# Designing a minibinder against dCTP deaminase

A glutamate with a leucine and a proline just beyond it marks this site on dCTP deaminase from a Euryarchaeota archaeon. The binder is a helical protein of 71 residues.

Target sequence: MILGRRAVLELIESGDIRIDPFDSSALGPASYDVALGCKFRIFDRFEEFIDIRDDSFDPAVYGEVVDTGGGPIEILPGQLVLGITRERITLSNRVMGWISGRSRFARVGLLVHVSSNLIQPGVSNHQILEIVNLSPRPIRLWPGARIAQVVFEEVRGAEEGGADRRYFYQDSP

Starting binder: SELDRLLDEAERLVREPGRGISKDAILDAYRRILAVSSRRNADEVHRALQIFKYTGNEERFYRTIDEVRRR

Computed backbone of the complex, before any changes:
């Protein structure tokens, strides 16, 4: 069941949801608008092809991580970059999330979080954002822009002990 | 060639310590290269300049420029 504003606030108070930093003006009726952080992965290594055989595949070898320190990132037409949320999101075993782009920015060709949008219960991490520019123009994107949103949902049948809290990609995209 | 001149200009942006590369200079380099060369070349120079702006990695930048010149 999707959690509305009142339920999310109650779960923040109880410690089942933590959004750090939290901005109450970013909390809507059914979603929370998350902000873009300062770290990005820019893909600049060009092999003839990318060879994916199994889960041992490591996408990090194909790019360079930059910290803009609050400066903007330019995303060229057709370019993929990885970003990361400013907020650390911590969920108990009773709560999960779905992360999505926002239609306001999708309307100019900025697609955010293009593949998997599941935020597992029990995590405590920043969310990696897959950011694609499908417009014919470069897009200049500023840290702090709320380019994605999270919908929170209650987990029926939640287990004690929860999911593994491994922190892959926690500080860096 | 005009491309070689534009690549020389991009290298000058990297060589000028203490000034920092503005985002407008990077975009200008991109647009000017795009006008006289392939989109691939313009995109690669833009990426190299943007990475250099935030990392200071000269070796990575010059490697990219050398590859573009060889095409």
């Amino acid at each position: 069941m999707i959690l509305g504003r009142r339920a999310v606030l109650e779960l923040i108070e109880s410690g089942d949801i933590r959004i750090d930093p939290f901005d109450s003006s970013a909390l809507g009726p059914a979603s929370y608008d998350v902000a873009l952080g300062c770290k990005f992965r820019i893909f600049d290594r060009f092999e003839e092809f990318i060879d994916i055989r199994d889960d041992s595949f490591d996408p990090a070898v194909y790019g360079e991580v930059v910290d803009t320190g609050g400066g903007p990132i330019e995303i060229l037409p057709g370019q993929l970059v990885l970003g990361i949320t400013r907020e650390r999101i911590t969920l108990s075993n009773r709560v999960m999330g779905w992360i999505s782009g926002r239609s306001r920015f999708a309307r100019v060709g900025l697609l955010v979080h293009v593949s998997s949008n599941l935020i597992q219960p029990g995590v405590s991490n920043h969310q990696i954002l897959e950011i694609v520019n499908l417009s014919p123009r470069p897009i200049r994107l500023w840290p702090g822009a709320r380019i994605a949103q999270v919908v929170f949902e209650e987990v029926r049948g939640a287990e004690e002990g929860g999911a593994d809290r491994r922190y892959f990609y926690q500080d860096s995209p | 060639s005009e491309l070689d001149r534009l690549l020389d200009e991009a290298e000058r942006l990297v060589r000028e310590p203490g000034r920092g590369i503005s985002k407008d200079a990077i975009l200008d380099a991109y647009r000017r290269i795009l006008a006289v060369s392939s989109r691939r070349n313009a995109d690669e120079v833009h990426r190299a300049l943007q990475i250099f702006k935030y990392t200071g990695n000269e070796e990575r930048f010059y490697r990219t420029i050398d590859e573009v010149r060889r095409r």

All structures and binding changes here are computed predictions, not observations. Each variant is made from the template, the best design so far, and compared with it.

## Around the target's E74 and F46

What does L27→Y do in the binder's second helix, where leucine rests against the target's E74 and P138? Predicted binding is weaker. Tyrosine keeps P138 and trades E74 for L76, while binder K23 leaves target R140 and W142. The larger ring may disturb its neighbors in this setting.

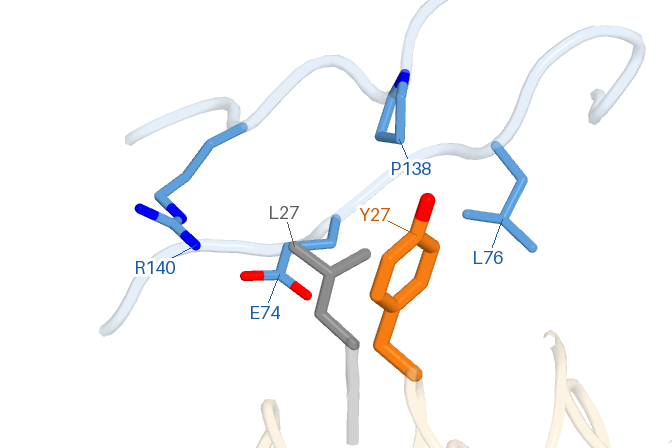
L27→Y near target E74, L76, P138 and R140, with the old side chain gray, the new one orange and target residues blue. Here and below, any dashes link polar atoms that lie close in one sampled model; the text counts only contacts that most of the models share.

In the third helix, binder H46 hydrogen-bonds to target E74 and lies against L76. How does H46→V fare? It ranks far worse, and the binder can no longer be placed reliably. Valine is short and has no polar group, so the missing bond to E74 is a plausible cause.

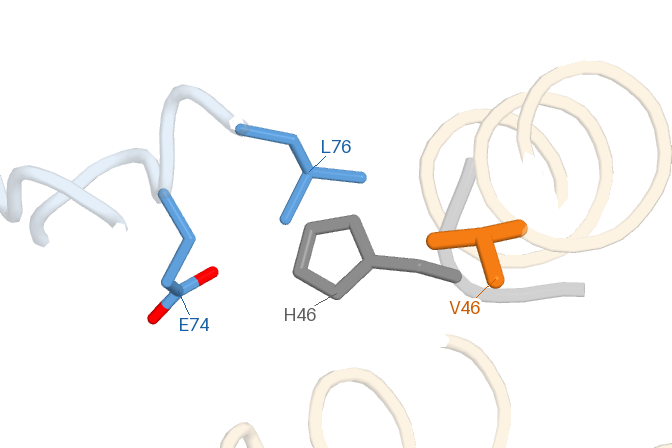
H46→V beside target E74 and L76.

Binder E44 only grazes target F46. What follows from reversing its charge with E44→R? The replacement is expected to reduce affinity greatly. Arginine leans on F46, but binder K23 loses R140 and W142. Extra positive charge may suit this arginine-rich helix poorly, though the contacts give no clear explanation.

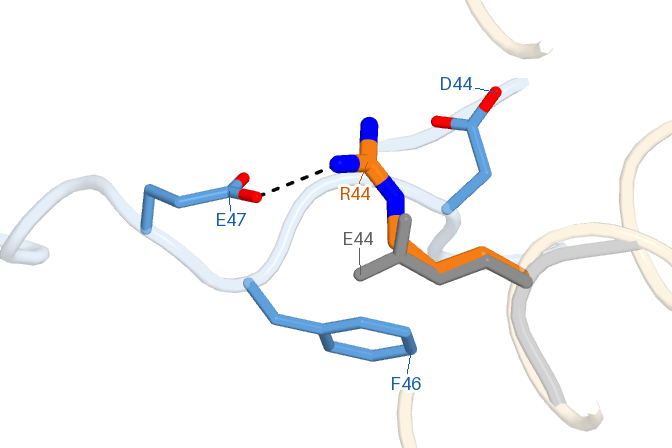
E44→R with target D44, F46 and E47.

What about Y54→L, at a binder tyrosine that covers target V66 and T68 and hydrogen-bonds to the backbone of P72? It is predicted to be strongly deleterious, leaving the binding arrangement uncertain. Leucine is hydrophobic too, but lacks the broad ring and hydroxyl that probably secure this end of the helix.

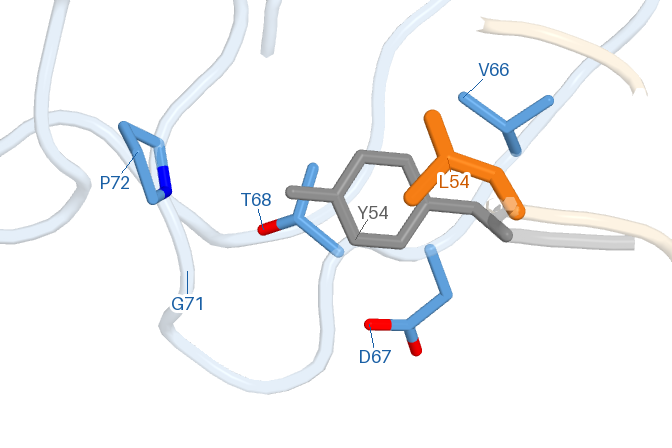
Y54→L with target V66, D67, T68, G71 and P72.

Binder D43 sits against target L76. How does the third helix respond to D43→P? Predicted binding is much weaker. Proline hardly reaches L76, and the binder settles differently, bringing its E9 near the like-charged target E74. Proline lacks a backbone amide hydrogen and probably distorts the helix.

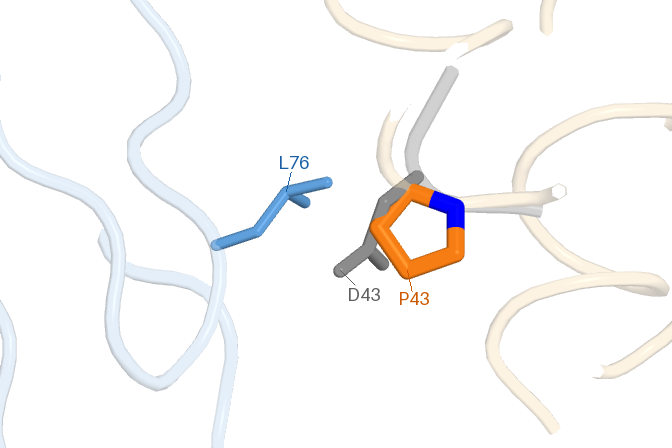
D43→P beside target L76.

Binder R47 lies across target I42 and F46. What happens when R47→A trims it to a methyl group? This variant ranks better and becomes the template. Alanine merely brushes target I42, F43 and D44, but binder R40 and E44 now hydrogen-bond to the backbone of target F46. Removing the long side chain may let the helix approach that loop more closely.

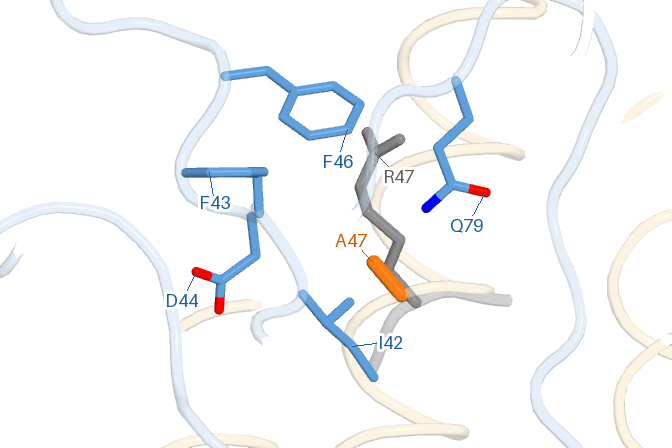
R47→A with target I42, F43, D44, F46 and Q79.

## The binder's framework and the edges of the site

Binder R32, in the second helix, has no lasting contact with the target. Does the conservative R32→K matter? It is expected to reduce affinity sharply. Lysine makes no lasting contact either, yet binder K23 loses target P72 and R140, and binder D24 loses its salt bridge to R140. The effect appears indirect, and its cause is unclear.

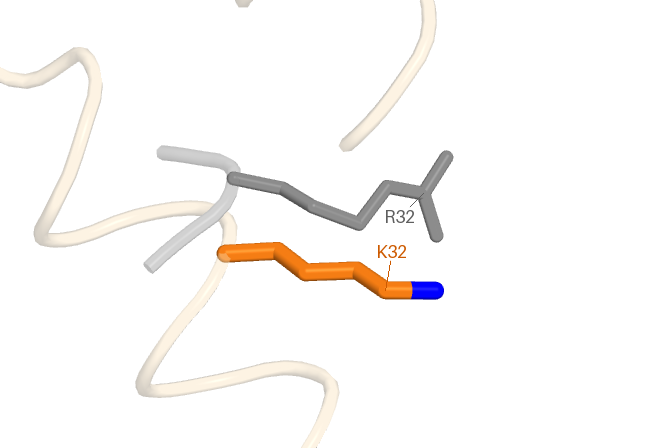
R32→K, with the old binder laid onto the new pose and no target residue close enough to draw.

How does L27→Y perform on the current template, where the binder's leucine touches only target P138? It is predicted to be neutral and is not kept. Tyrosine adds target E74, while binder R40 loses its bond to the target's F46 backbone. Gain and loss may cancel, and the contrast with the earlier attempt suggests that context matters.

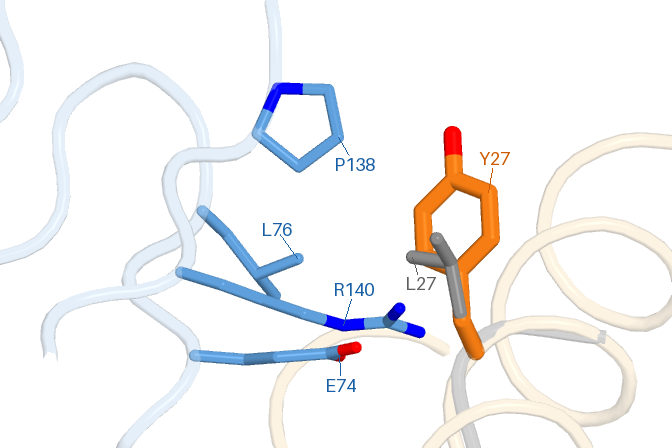
L27→Y with target E74, L76, P138 and R140.

What is the effect of L6→A, at a first-helix leucine with no steady target contact? The variant ranks far worse. Alanine also stays clear of the target, but binder K23 and D24 lose their hold on target R140. Leucine may support the helical bundle that positions them.

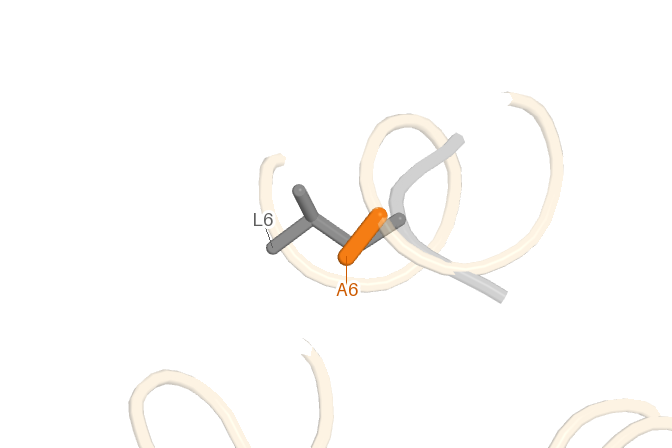
L6→A, with the old binder laid onto the new pose and no target residue close enough to draw.

The binder's terminal R71 rests against target E47 and forms a salt bridge with it. Where does R71→K lead? Predicted binding is far weaker. Lysine retains the bridge but not the close packing, and binder K23 and D24 again part from target R140. The local change does not readily explain so large an effect.

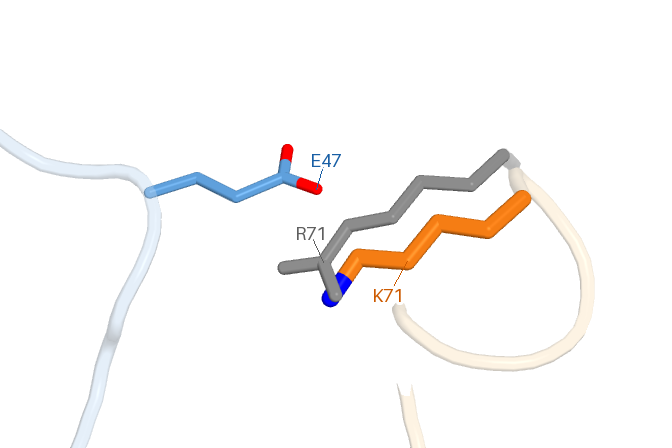
R71→K beside target E47.

## From the target's E64 to R140

Binder I51 nestles among target I42, D44, E64 and V66. What does I51→Y bring? It is predicted to be highly deleterious. Tyrosine keeps only E64 and V66, and binder D43 comes away from target L76. The space probably suits a compact branched side chain better than a long ring.

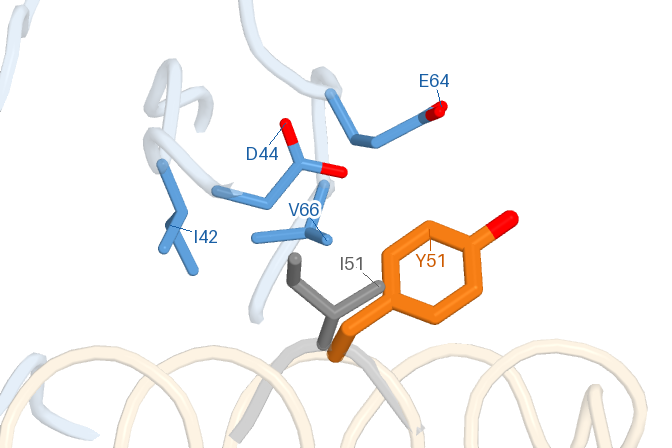
I51→Y among target I42, D44, E64 and V66.

In the fourth helix, binder R60 forms salt bridges with target D44 and E64. How does R60→G compare? It ranks much worse. The binder moves, leaving glycine in only faint contact with target E74. Losing the charge pairs is a likely cause, and glycine may also loosen the helix.

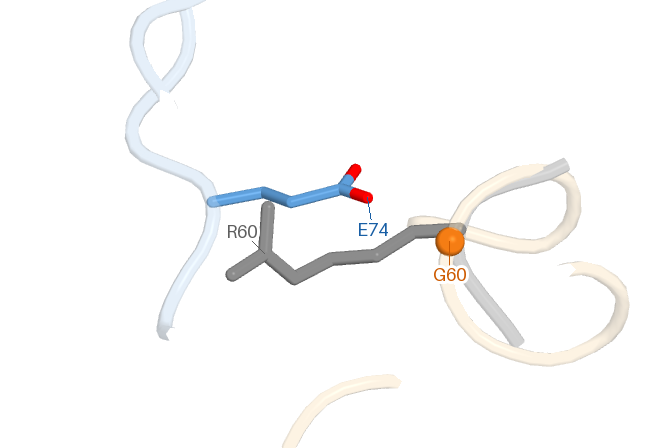
R60→G near target E74, with the old binder laid onto the new pose.

Binder D24 makes a salt bridge with target R140. What is the result of D24→S? It is expected to reduce affinity. Serine finds no stable partner on the target, presumably because it is too short and lacks the negative charge that attracts arginine.

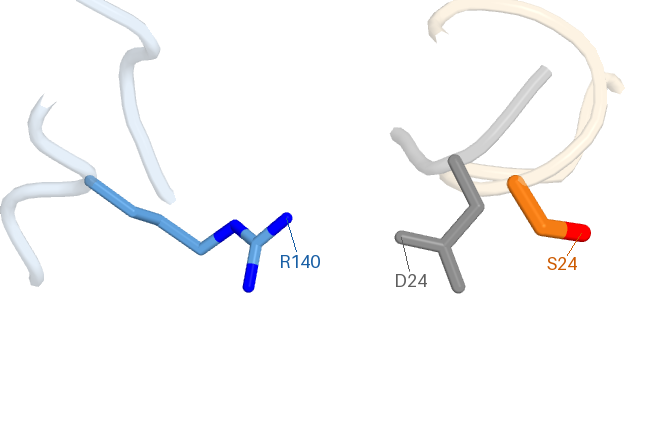
D24→S near target R140.

What happens when L27→Y is combined with D43→M, where the binder's leucine touches target P138 and its aspartate touches target F46 and L76? The pair is expected to enhance affinity, and both enter the template. Tyrosine spans target E74, L76 and P138, while methionine keeps F46 and L76 and reaches Q79. A flexible nonpolar chain plausibly suits these hydrophobic neighbors better than a carboxylate. Tyrosine alone was neutral on the same template, so methionine seems to contribute, but whether it needs the tyrosine is untested.

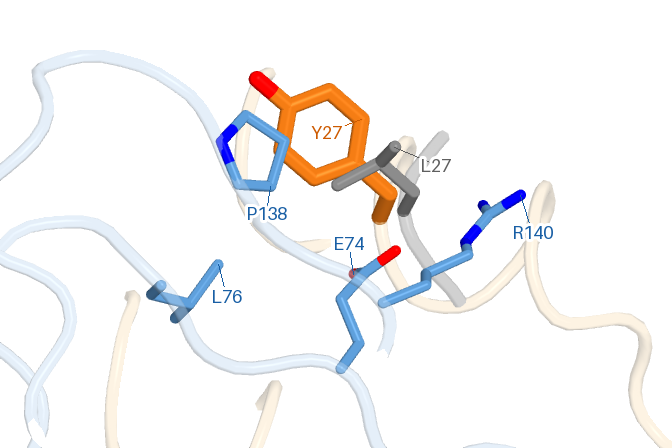
L27→Y with target E74, L76, P138 and R140.

Binder K23 lies alongside target R140. How does K23→L rank? Better, and it is carried forward. Leucine contacts target P72, E74 and R140, and its backbone hydrogen-bonds to R140. It likely offers nonpolar surface to the proline without placing a positive charge beside the arginine.

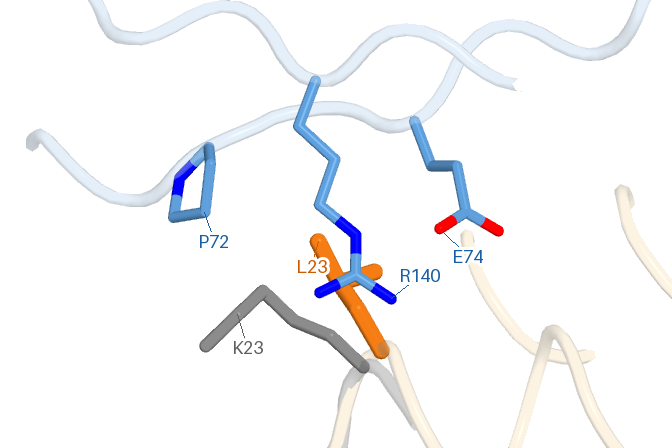
K23→L with target P72, E74 and R140.

## The target's loops at F46 and P77

Binder E44 now touches target R45 and F46 and bonds to the F46 backbone, while binder H46 still engages target E74 and L76. What do E44→R and H46→Y do together? Predicted binding is weaker. Arginine bonds to the target's D44 backbone instead, and tyrosine bonds to both the side chain and backbone of target E74. However, binder L23 loses its backbone bond to target R140, and binder Y27 leaves E74. Arginine fared poorly here before, but the two effects cannot be separated.

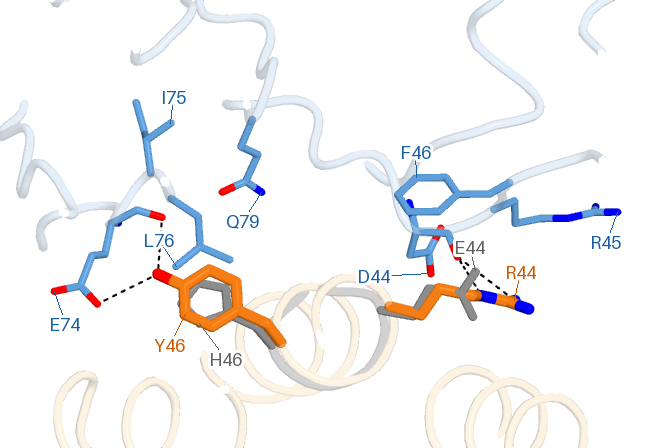
H46→Y and E44→R with target D44, R45, F46, E74, I75, L76 and Q79.

Binder R39 hydrogen-bonds to the backbone of target P77, and binder N57, in a loop, skims target E64. What comes of R39→K with N57→D? The pair is predicted to be neutral, so the template stands. Lysine preserves the backbone bond, suggesting that either basic residue can supply it. Aspartate brings negative charge near E64, and binder E67 loses its salt bridge to target R45, with no evident net cost.

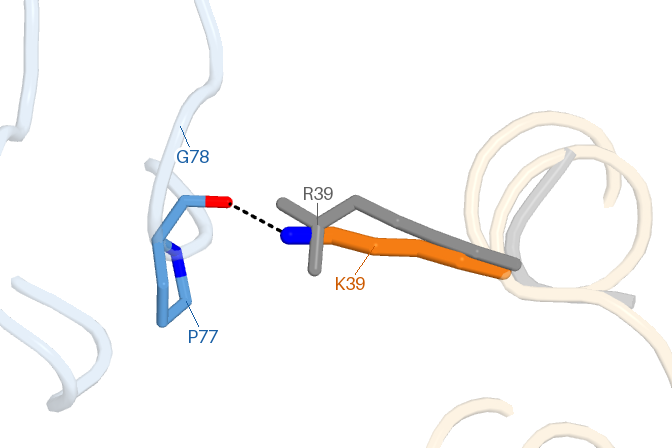
R39→K beside target P77 and G78.

## The interface as a whole

The best design carries K23→L, L27→Y, D43→M and R47→A. It ranks far better than the start, and its interface is predicted with confidence.

Final binder: SELDRLLDEAERLVREPGRGISLDAIYDAYRRILAVSSRRNAMEVHAALQIFKYTGNEERFYRTIDEVRRR

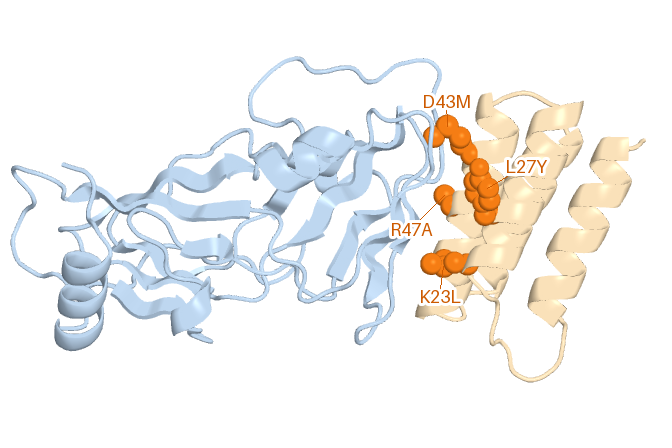
The final complex, with the target pale blue, the binder pale orange and side chains that differ from the start as orange spheres.

The predictions favor a third helix that lays polar and hydrophobic groups along the target's strands. Binder H46 and Q50 hydrogen-bond to target E74, compact I51 fits between target I42 and V66, and Y54 supplies a ring and a bond to the target's P72 backbone. A small residue at binder position 47 appears to help R40 and E44 reach the target's F46 loop.

Around target P72, L76 and P138, they favor leucine at binder position 23 and the pairing of Y27 with M43. Complementary charges flank this surface, with binder D24 facing target R140 and binder R60 facing target D44 and E64.

The predictions argue against removing those charges, or putting proline at binder position 43, arginine at 44, valine at 46, tyrosine at 51 or leucine at 54. They also favor retaining binder L6, R32 and R71, where even modest replacements carry large predicted costs.